Fitting a nanobody to a cupin domain-containing protein

A surface that mixes hydrophobic side chains with glycine-rich loops poses two chemical problems at once. The hydrophobic parts call for close packing, while the loops offer mostly backbone, whose polar groups need well-placed partners. The site considered here, on a cupin domain-containing protein from Actinomycetota, was of this kind, and the binder was a 118-residue nanobody. All structures and binding effects described are computational estimates that experiments would have to confirm.

Target sequence: MANNVTKVHLLDDIKDLAEPAGFGDQLETRFARAALNSKEGALGFQRIKPGQRQPFGHKQKEQEEIHVVIAGSGRVKVDHDFVDLVQYDAIRISPDVVRQFEAGPDGMDLIIFGSPAGDPTKVGGGDSITYKKFWDA

Starting nanobody: QVQLQESGGGLVQPGGSLRLSCAASGSDIDDLFVGWYRQVPGKERELVATIFDGEVRPFADSARGRFTISRGNAKNTVYLQMNNLKPEDTAVYYCWSVNFSDWSDETWGQGTQVTVSS

In silico complex, binder last:
């Protein structure tokens, strides 16, 4: 295989991190950046189970994020507003906007793209800020 | 890069107590899901408990009521207090973390041995 091309199967080749974190009954989360050896952005998969919500809101300092609903439906809280989402909706969220997603009754599967950010080798203090009580604020 | 350093393991008699520490560097533990796993030789690692934003998530049934997970933000450290230890608690205990908002993969510590024997 040429070193310039990398293929992965998001569900078969990428480890779910939600179950190890203790909330596998709410979410499935798989980050493909490392497995793809991606240099110019990041890609992830998230399944939000029926009626469940991401455990916190977050924003990015520099990265734009784009979410695509590939199955099911739901909504996202963005700052003070809610946006309804159905299959094949795409939503671009600028840095500095706090967001938190919630699945509808049939769940919601998302593909998530993140733009390049500063130094991708910085550990744990990357581009995100979390908001643990965002949804009810 | 997040780095995790465990300490506090050792040899203890049945009924005794130990407190394990997991000191994090490279990130604020407020941004991390942090947990403890344990592994008996020849078996898979077993989740003991996790903590995020002060919320404790499930304990292994065998540890319920005897172990407490907590965090000390001033020291960027997560603790596992283990009371009334039994021989079945003998294992290597690993600290683990992930940041779901940062595209980061999971991080494991090197492990600390806990041995419960008379």
């Amino acid at each position: 295989m040429a070193n310039n091309v990398t293929k992965v199967h998001l569900l078969d080749d990428i480890k779910d991190l939600a179950e190890p974190a203790g909330f596998g009954d709410q979410l499935e989360t798989r980050f493909a950046r490392a497995a793809l050896n991606s240099k110019e952005g990041a890609l992830g998969f998230q399944r939000i189970k029926p009626g469940q919500r991401q455990p916190f809101g977050h924003k990015q300092k520099e990265q734009e994020e784009i979410h695509v609903v590939i199955a099911g439906s739901g909504r996202v809280k963005v700052d003070h507003d809610f946006v309804d989402l159905v299959q094949y909706d795409a939503i671009r969220i600028s840095p500095d906007v706090v967001r938190q997603f919630e699945a509808g009754p049939d769940g919601m599967d998302l593909i998530i793209f993140g733009s390049p950010a500063g130094d991708p080798t910085k550990v744990g203090g990357g581009d995100s800020i979390t908001y643990k009580k965002f949804w009810d604020a | 890069q997040v780095q995790l350093q465990e300490s506090g393991g050792g040899l203890v008699q049945p009924g005794g107590s130990l407190r394990l520490s997991c000191a994090a560097s490279g990130s604020d533990i407020d941004d991390l899901f942090v947990g403890w796993y344990r592994q008996v030789p020849g078996k898979e690692r077993e989740l003991v408990a996790t903590i995020f934003d002060g919320e404790v998530r499930p304990f292994a049934d065998s540890a319920r009521g005897r172990f407490t997970i907590s965090r000390g933000n001033a020291k960027n450290t997560v603790y596992l207090q283990m009371n009334n230890l039994k021989p079945e608690d003998t294992a290597v205990y690993y600290c683990w973390s992930v940041n779901f908002s940062d595209w980061s993969d999971e991080t494991w510590g090197q492990g600390t041995q806990v041995t419960v024997s008379s």

Residues are numbered sequentially along each chain, not by an antibody scheme, and belong to the nanobody unless assigned to the target. Each variant was compared with the parent sequence, meaning the best design up to that point.

The first variant was P58H/S101F/W103L/S104T. In CDR3, W103 lay in a pocket lined by target F31, A42 and I112, S101 rested against target H58, and S104 made only glancing contacts, as did P58 in CDR2. The variant ranked level with the parent and was not kept. L103 occupied the pocket, F101 added target F56 and T104 met target G124, while the new histidine found no steady partner. Gains and losses may have cancelled.

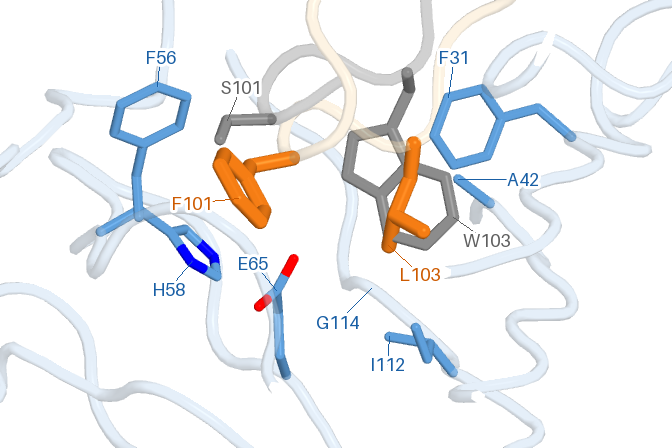
W103L and S101F near target F31, A42, F56, H58 and I112, with old side chains in gray, new ones in orange and target residues in blue. Throughout, dashed lines are the polar contacts of just the one model drawn; the text follows the consensus of the predictions, so the two can differ.

In F52W/N99Y/D105Y/E106Q, the replaced residues included F52, which lay against target K132, and E106, which formed a salt bridge with target K15; N99 and D105 only grazed the surface. This variant ranked far lower. No reliable binding pose emerged, so the added bulk and the lost charges could not be assessed separately.

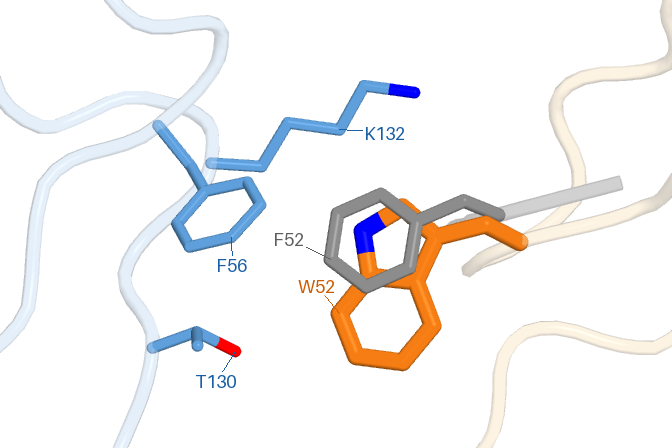
F52W with target F56, T130 and K132.

S27Y enlarged a CDR1 serine that brushed target V123 and G125. The ranking hardly moved, and the edit was dropped. The tyrosine lay on target G125 and G126, but Q1 left target V123, perhaps trading one shallow contact for another.

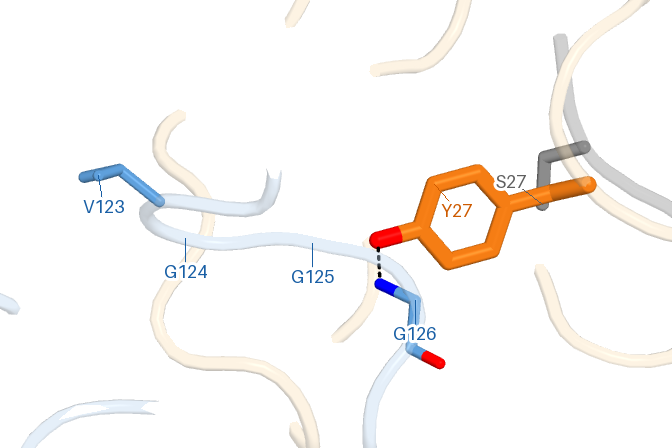
S27Y beside the target loop from V123 to G126.

W103L was then tried alone, replacing the indole that spread across target F31, R33, A42 to G44 and I112 to G114. It was predicted to bind better and became the parent sequence. Leucine retained target F31, A42, I112 and F113, while N99 and D102 gained hydrogen bonds to target S128 and the S101 backbone gained one to target H58. The smaller side chain probably let CDR3 settle against these polar partners while still filling the core of the pocket.

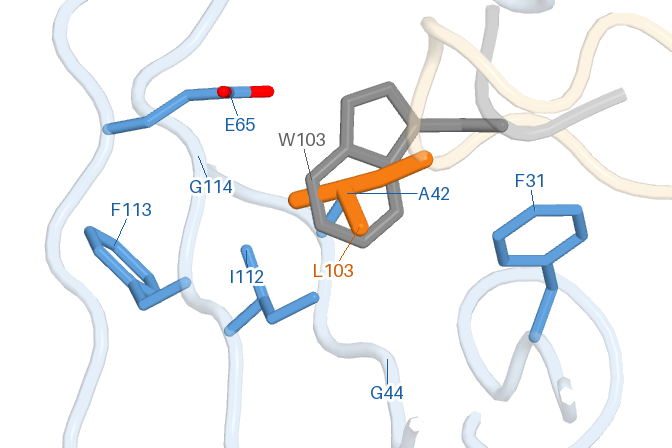
W103L among target F31, A42, I112 and F113.

G26R/S101H altered a glycine that skimmed target G126 and a serine that now hydrogen-bonded to target H58 and T130. The pair ranked lower. R26 found no lasting partner, and H101 packed on target F56 and H58 without either hydrogen bond. Losing those bonds may have mattered, although the arginine could also have contributed.

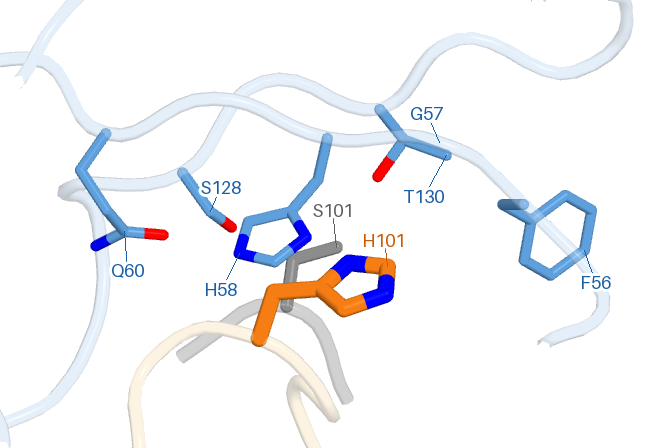
S101H with target F56, H58 and T130.

D31E lengthened an acidic CDR1 side chain at the fringe of target S128 to T130. Predicted binding was essentially unchanged, and aspartate stayed. Glutamate reached target I129 and hydrogen-bonded to target T130, but such bonds may do little more than replace those made with water.

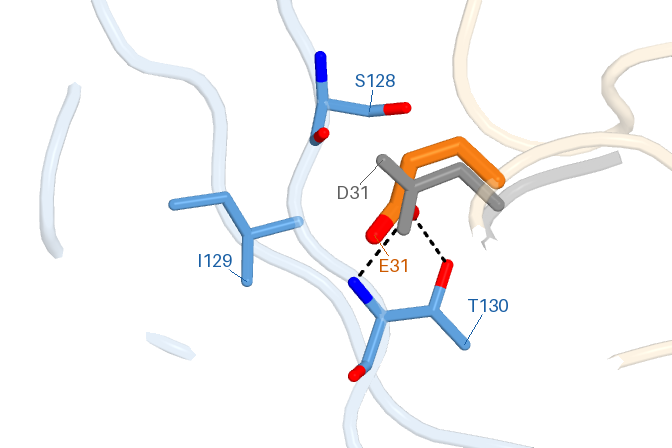
D31E beside target S128, I129 and T130.

F100S removed the CDR3 ring that lay in a hydrophobic patch around target L17, A18, A21 and T29. The variant was predicted to bind far worse. Serine made almost no contact, the pose shifted, and the hydrogen bonds from N99 to target S128 and from S101 to target H58 disappeared. Nonpolar bulk here appeared to anchor the whole loop.

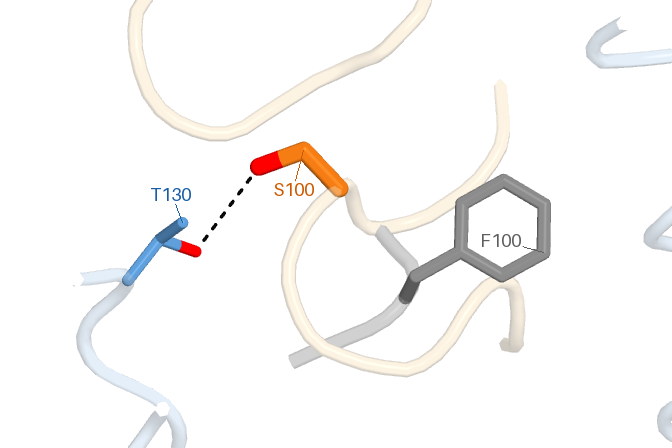
F100S near target T130, with the old binder superimposed on the new pose.

G26S added a small polar side chain to the glycine at the edge of target G126. It ranked higher and was carried forward. The serine itself only brushed target K122, but framework Q3 gained a hydrogen bond to the backbone of target P120 and packed against target K122 and V123. The benefit was probably indirect, with a less flexible start to CDR1 positioning the neighbouring framework.

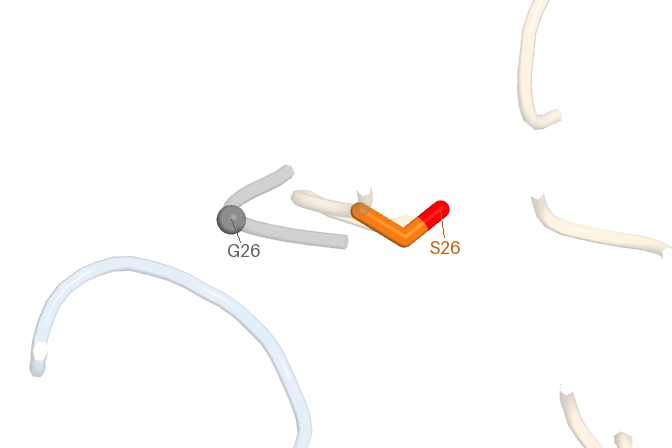
G26S, with the old binder superimposed on the new pose and no target residue near enough to be drawn.

F100L exchanged the ring, then touching target L17, A18, A21, T29 and F56, for an aliphatic side chain. Predicted binding was worse. Leucine held only target L17, and backbone hydrogen bonds from S25 to target V123 and from D30 to target K132 were lost. With these neighbours, it seemed to leave the patch underfilled.

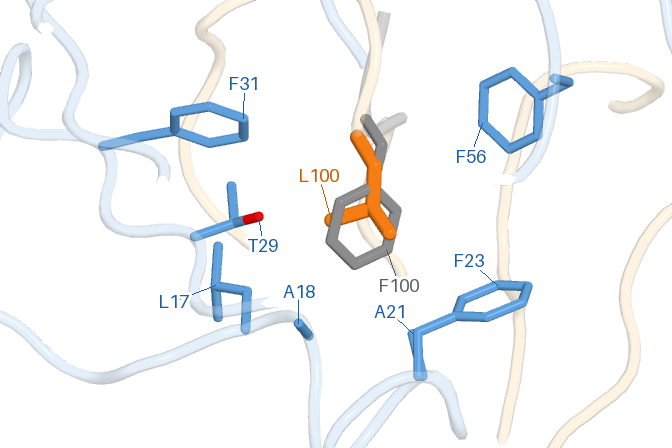
F100L amid target L17, A18, A21, T29 and F56.

S101F, on its own, replaced the serine bonded to target H58 and T130. The variant ranked below the parent. Like histidine earlier, phenylalanine packed on target F56 and H58 without those bonds, and F100 lost target F56. In this setting the new packing apparently did not repay what it displaced.

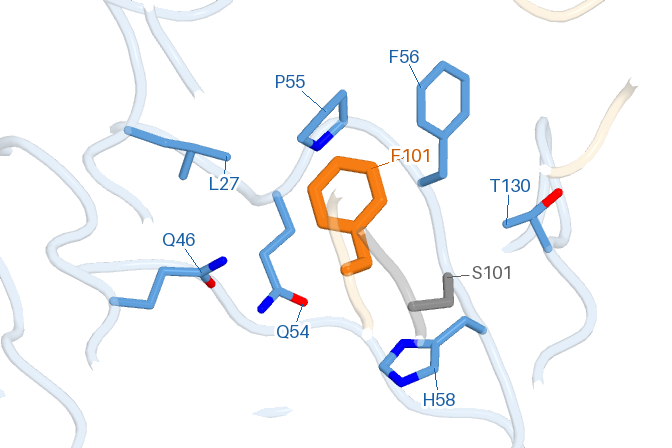
S101F with target F56, H58 and T130.

F33P/F100L changed two rings that shared target A21 and F56, with F33 of CDR1 also touching target F23. The pair was predicted to bind better and became the parent sequence. P33 kept only target A21, while L100 now reached target A21, F23 and F31. F52 also met target F23, and T50 and S27 bonded to the backbone of target P20 and V123, respectively. Since F100L alone had ranked lower, proline evidently changed its setting, perhaps by making room for leucine and F52 to pack differently.

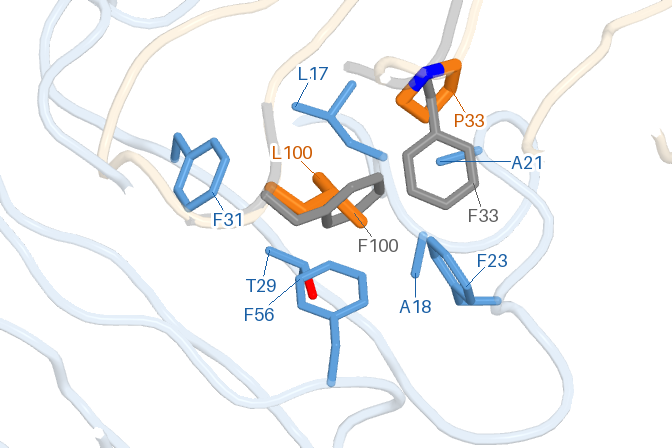
F33P and F100L around target A21, F23, F31 and F56.

S26G/D28T/P33F/L100F reversed three accepted edits and changed D28, which had no steady partner. S26 had been bonded to the backbone of target T121, P33 touched target A21, and L100 touched target A21, F23 and F31. The variant ranked far lower. Both rings made broad contacts again and T28 remained unengaged, but the bonds from positions 26 and 27 were lost, along with the packing of F52 on target F23. The result was consistent with giving up the earlier gains.

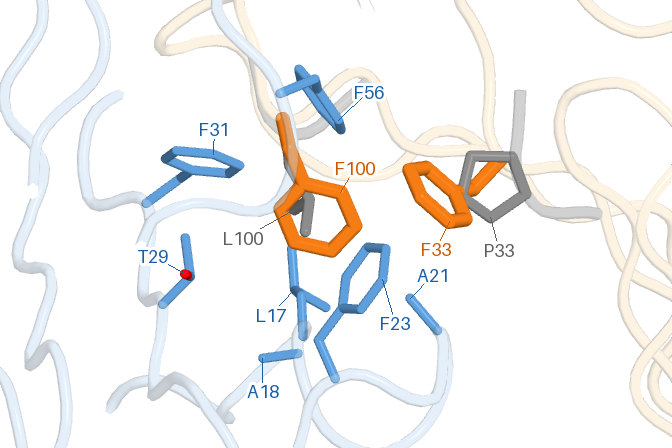
P33F and L100F with target L17, A21, F23, F31 and F56.

P58L/N99D/S101F/E106D involved an unengaged proline, the hydrogen bonds from N99 to target S128 and from S101 to target H58, and the salt bridge from E106 to target K15. It ranked higher, and all four edits were carried forward. L58 packed on target P20 and G22, F101 lay against target Q54, F56 and H58, and D106 preserved the salt bridge, while D99 made little contact. D31 also paired with target K132. The added packing may have outweighed the lost hydrogen bonds, but no single edit could be credited, and S101F alone had ranked lower in an earlier parent.

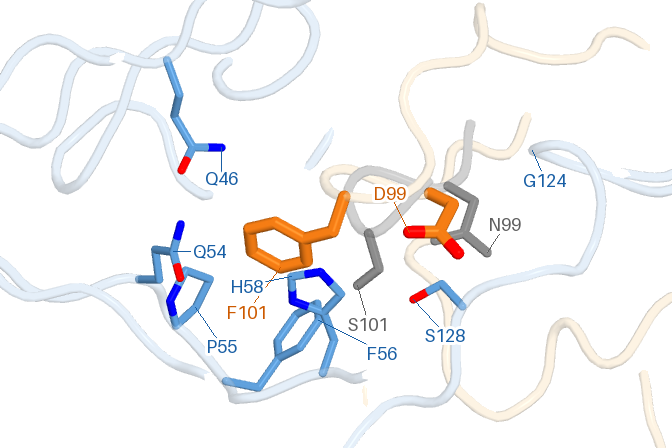
S101F and N99D with target Q54, F56, H58 and S128.

In S27T/R57N/D105M/T107I, S27 and T107 had both touched target V123, the serine also bonding to its backbone. R57 had bonded to the backbone of target G22 and lain on target F23, while D105 was peripheral. Predicted binding was far worse. T27 lost steady contact, N57 left target F23 for A21 and G22, and Q3 came away from target P120 to K122. New packing by M105 on target A34 and V123, and by I107 on target G124, apparently could not compensate.

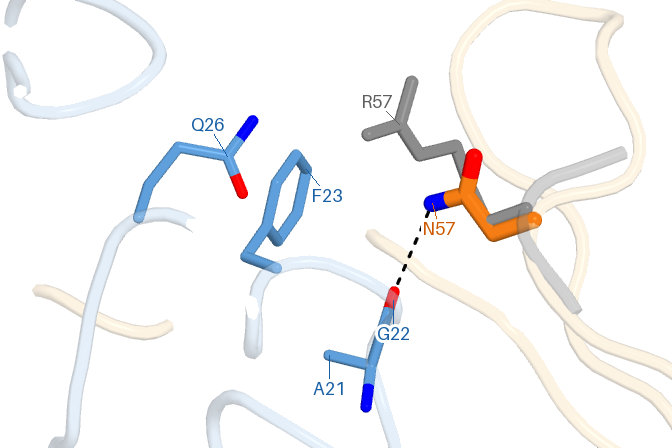
R57N beside target A21, G22 and F23.

V98I/F101L/L103S/D105N changed the valine on target L17, the ring on target Q54, F56 and H58, the leucine in the pocket, and the peripheral D105. This set also ranked far lower. I98 and L101 kept their predecessors' partners and N105 gained a backbone bond to target P120, but S103 touched only target F31, losing A42, E65 and I112. Emptying the pocket was the likeliest cause, although it was not tested alone.

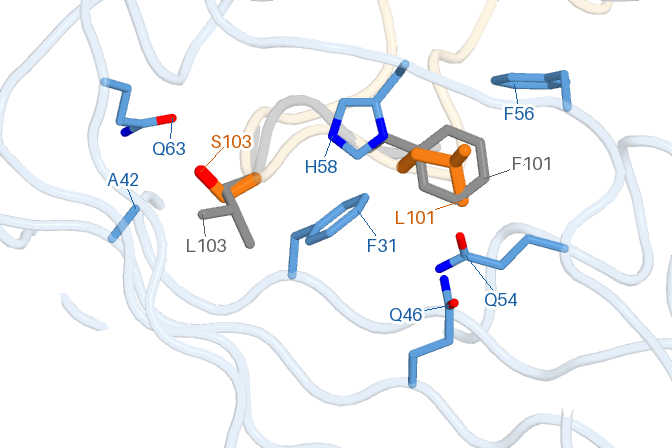
F101L and L103S with target F31, A42, F56 and H58.

P33F restored the ring in place of the proline that touched target A21. The variant was predicted to bind worse. Phenylalanine added target F23 and F56, yet Q3 lost its hold on target P120 to K122. The larger residue may have shifted the nanobody's seating, so that local packing came at a cost elsewhere.

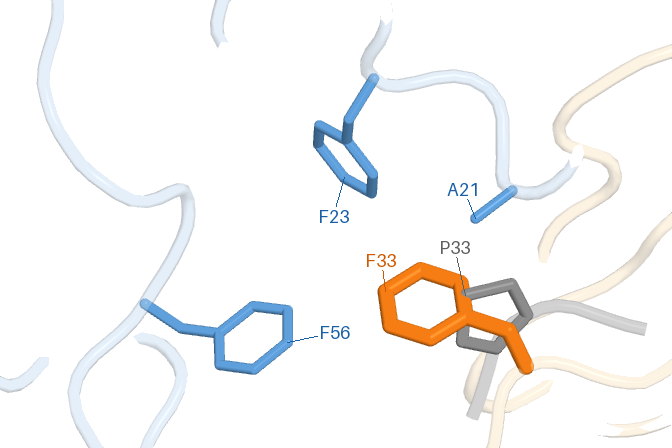
P33F with target A21, F23 and F56.

R57K/L100Y/L103V/S104T altered R57 at target G22 and F23, both buried CDR3 leucines, and S104, which bonded to the backbone of target G124. It ranked far below the parent. K57 and T104 lost the backbone bonds, Y100 left target L17, A18 and A21 for contacts toward target P55 and F56, and V103 kept most of the pocket except target E65. Several chemically modest substitutions had probably disturbed a close fit together.

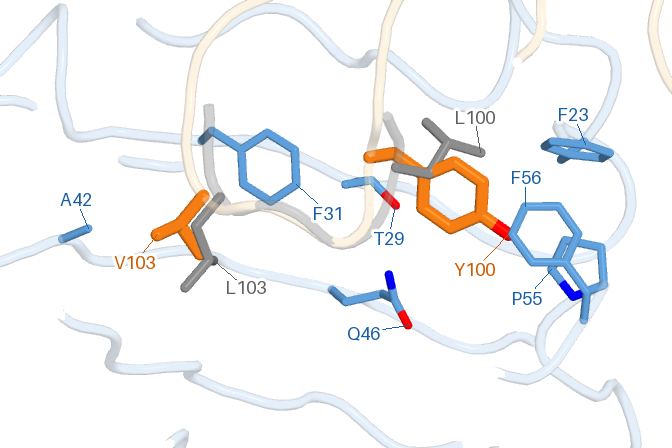
L100Y and L103V with target F23, F31, A42, P55 and F56.

D31E was tested again, now that D31 formed a salt bridge with target K132. The ranking was about the same, and the edit was not adopted. Glutamate kept the bridge, suggesting that side-chain length mattered little here.

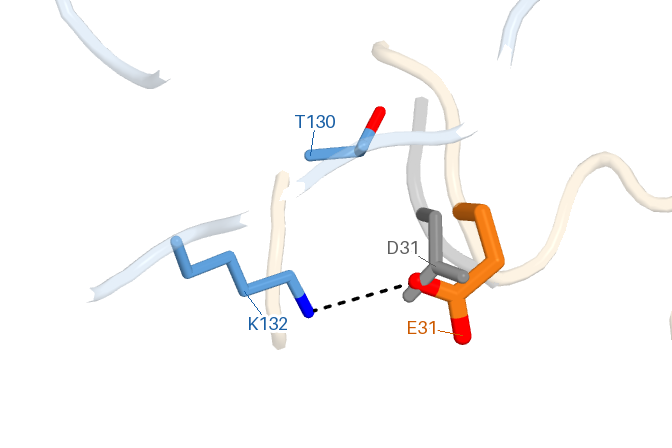
D31E with target T130 and K132.

The best design overall carried G26S/F33P/P58L/N99D/F100L/S101F/W103L/E106D. It ranked far higher than the starting nanobody, and its interface was predicted with confidence.

Final sequence: QVQLQESGGGLVQPGGSLRLSCAASSSDIDDLPVGWYRQVPGKERELVATIFDGEVRLFADSARGRFTISRGNAKNTVYLQMNNLKPEDTAVYYCWSVDLFDLSDDTWGQGTQVTVSS

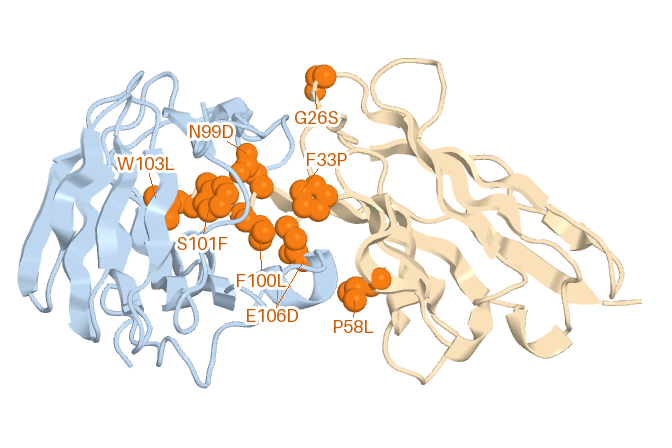
The final complex, with the target in pale blue, the nanobody in pale orange and the side chains that differ from the start as orange spheres.

The predictions favored a hydrophobic core built from side chains of moderate size. Leucine at 103 suited the pocket of target F31, A42 and I112 better than tryptophan. Position 100 needed nonpolar bulk against target L17, A21 and F23, with leucine favored in combination with proline at 33. W96, V98, F52 and L58 extended this packing, and phenylalanine at 101 covered target F56 and H58, though it appeared in an improved design only alongside other edits.

Around the core, the favored designs bonded to exposed target backbone: Q3, S26, S27, S104 and D102 along the loop from target P120 to D127, and T50 and R57 at target P20 and G22. Acidic residues at 31, 53 and 106 met target K132 and K15. The predictions argued against serine at 100, against restoring the ring at 33 beside L100, and, less directly, against shrinking L103 or replacing R57. Extra contacts at the rim, as with Y27 or E31, brought no clear gain, and a larger side chain was a poor bargain when it cost hydrogen bonds without enough packing in return.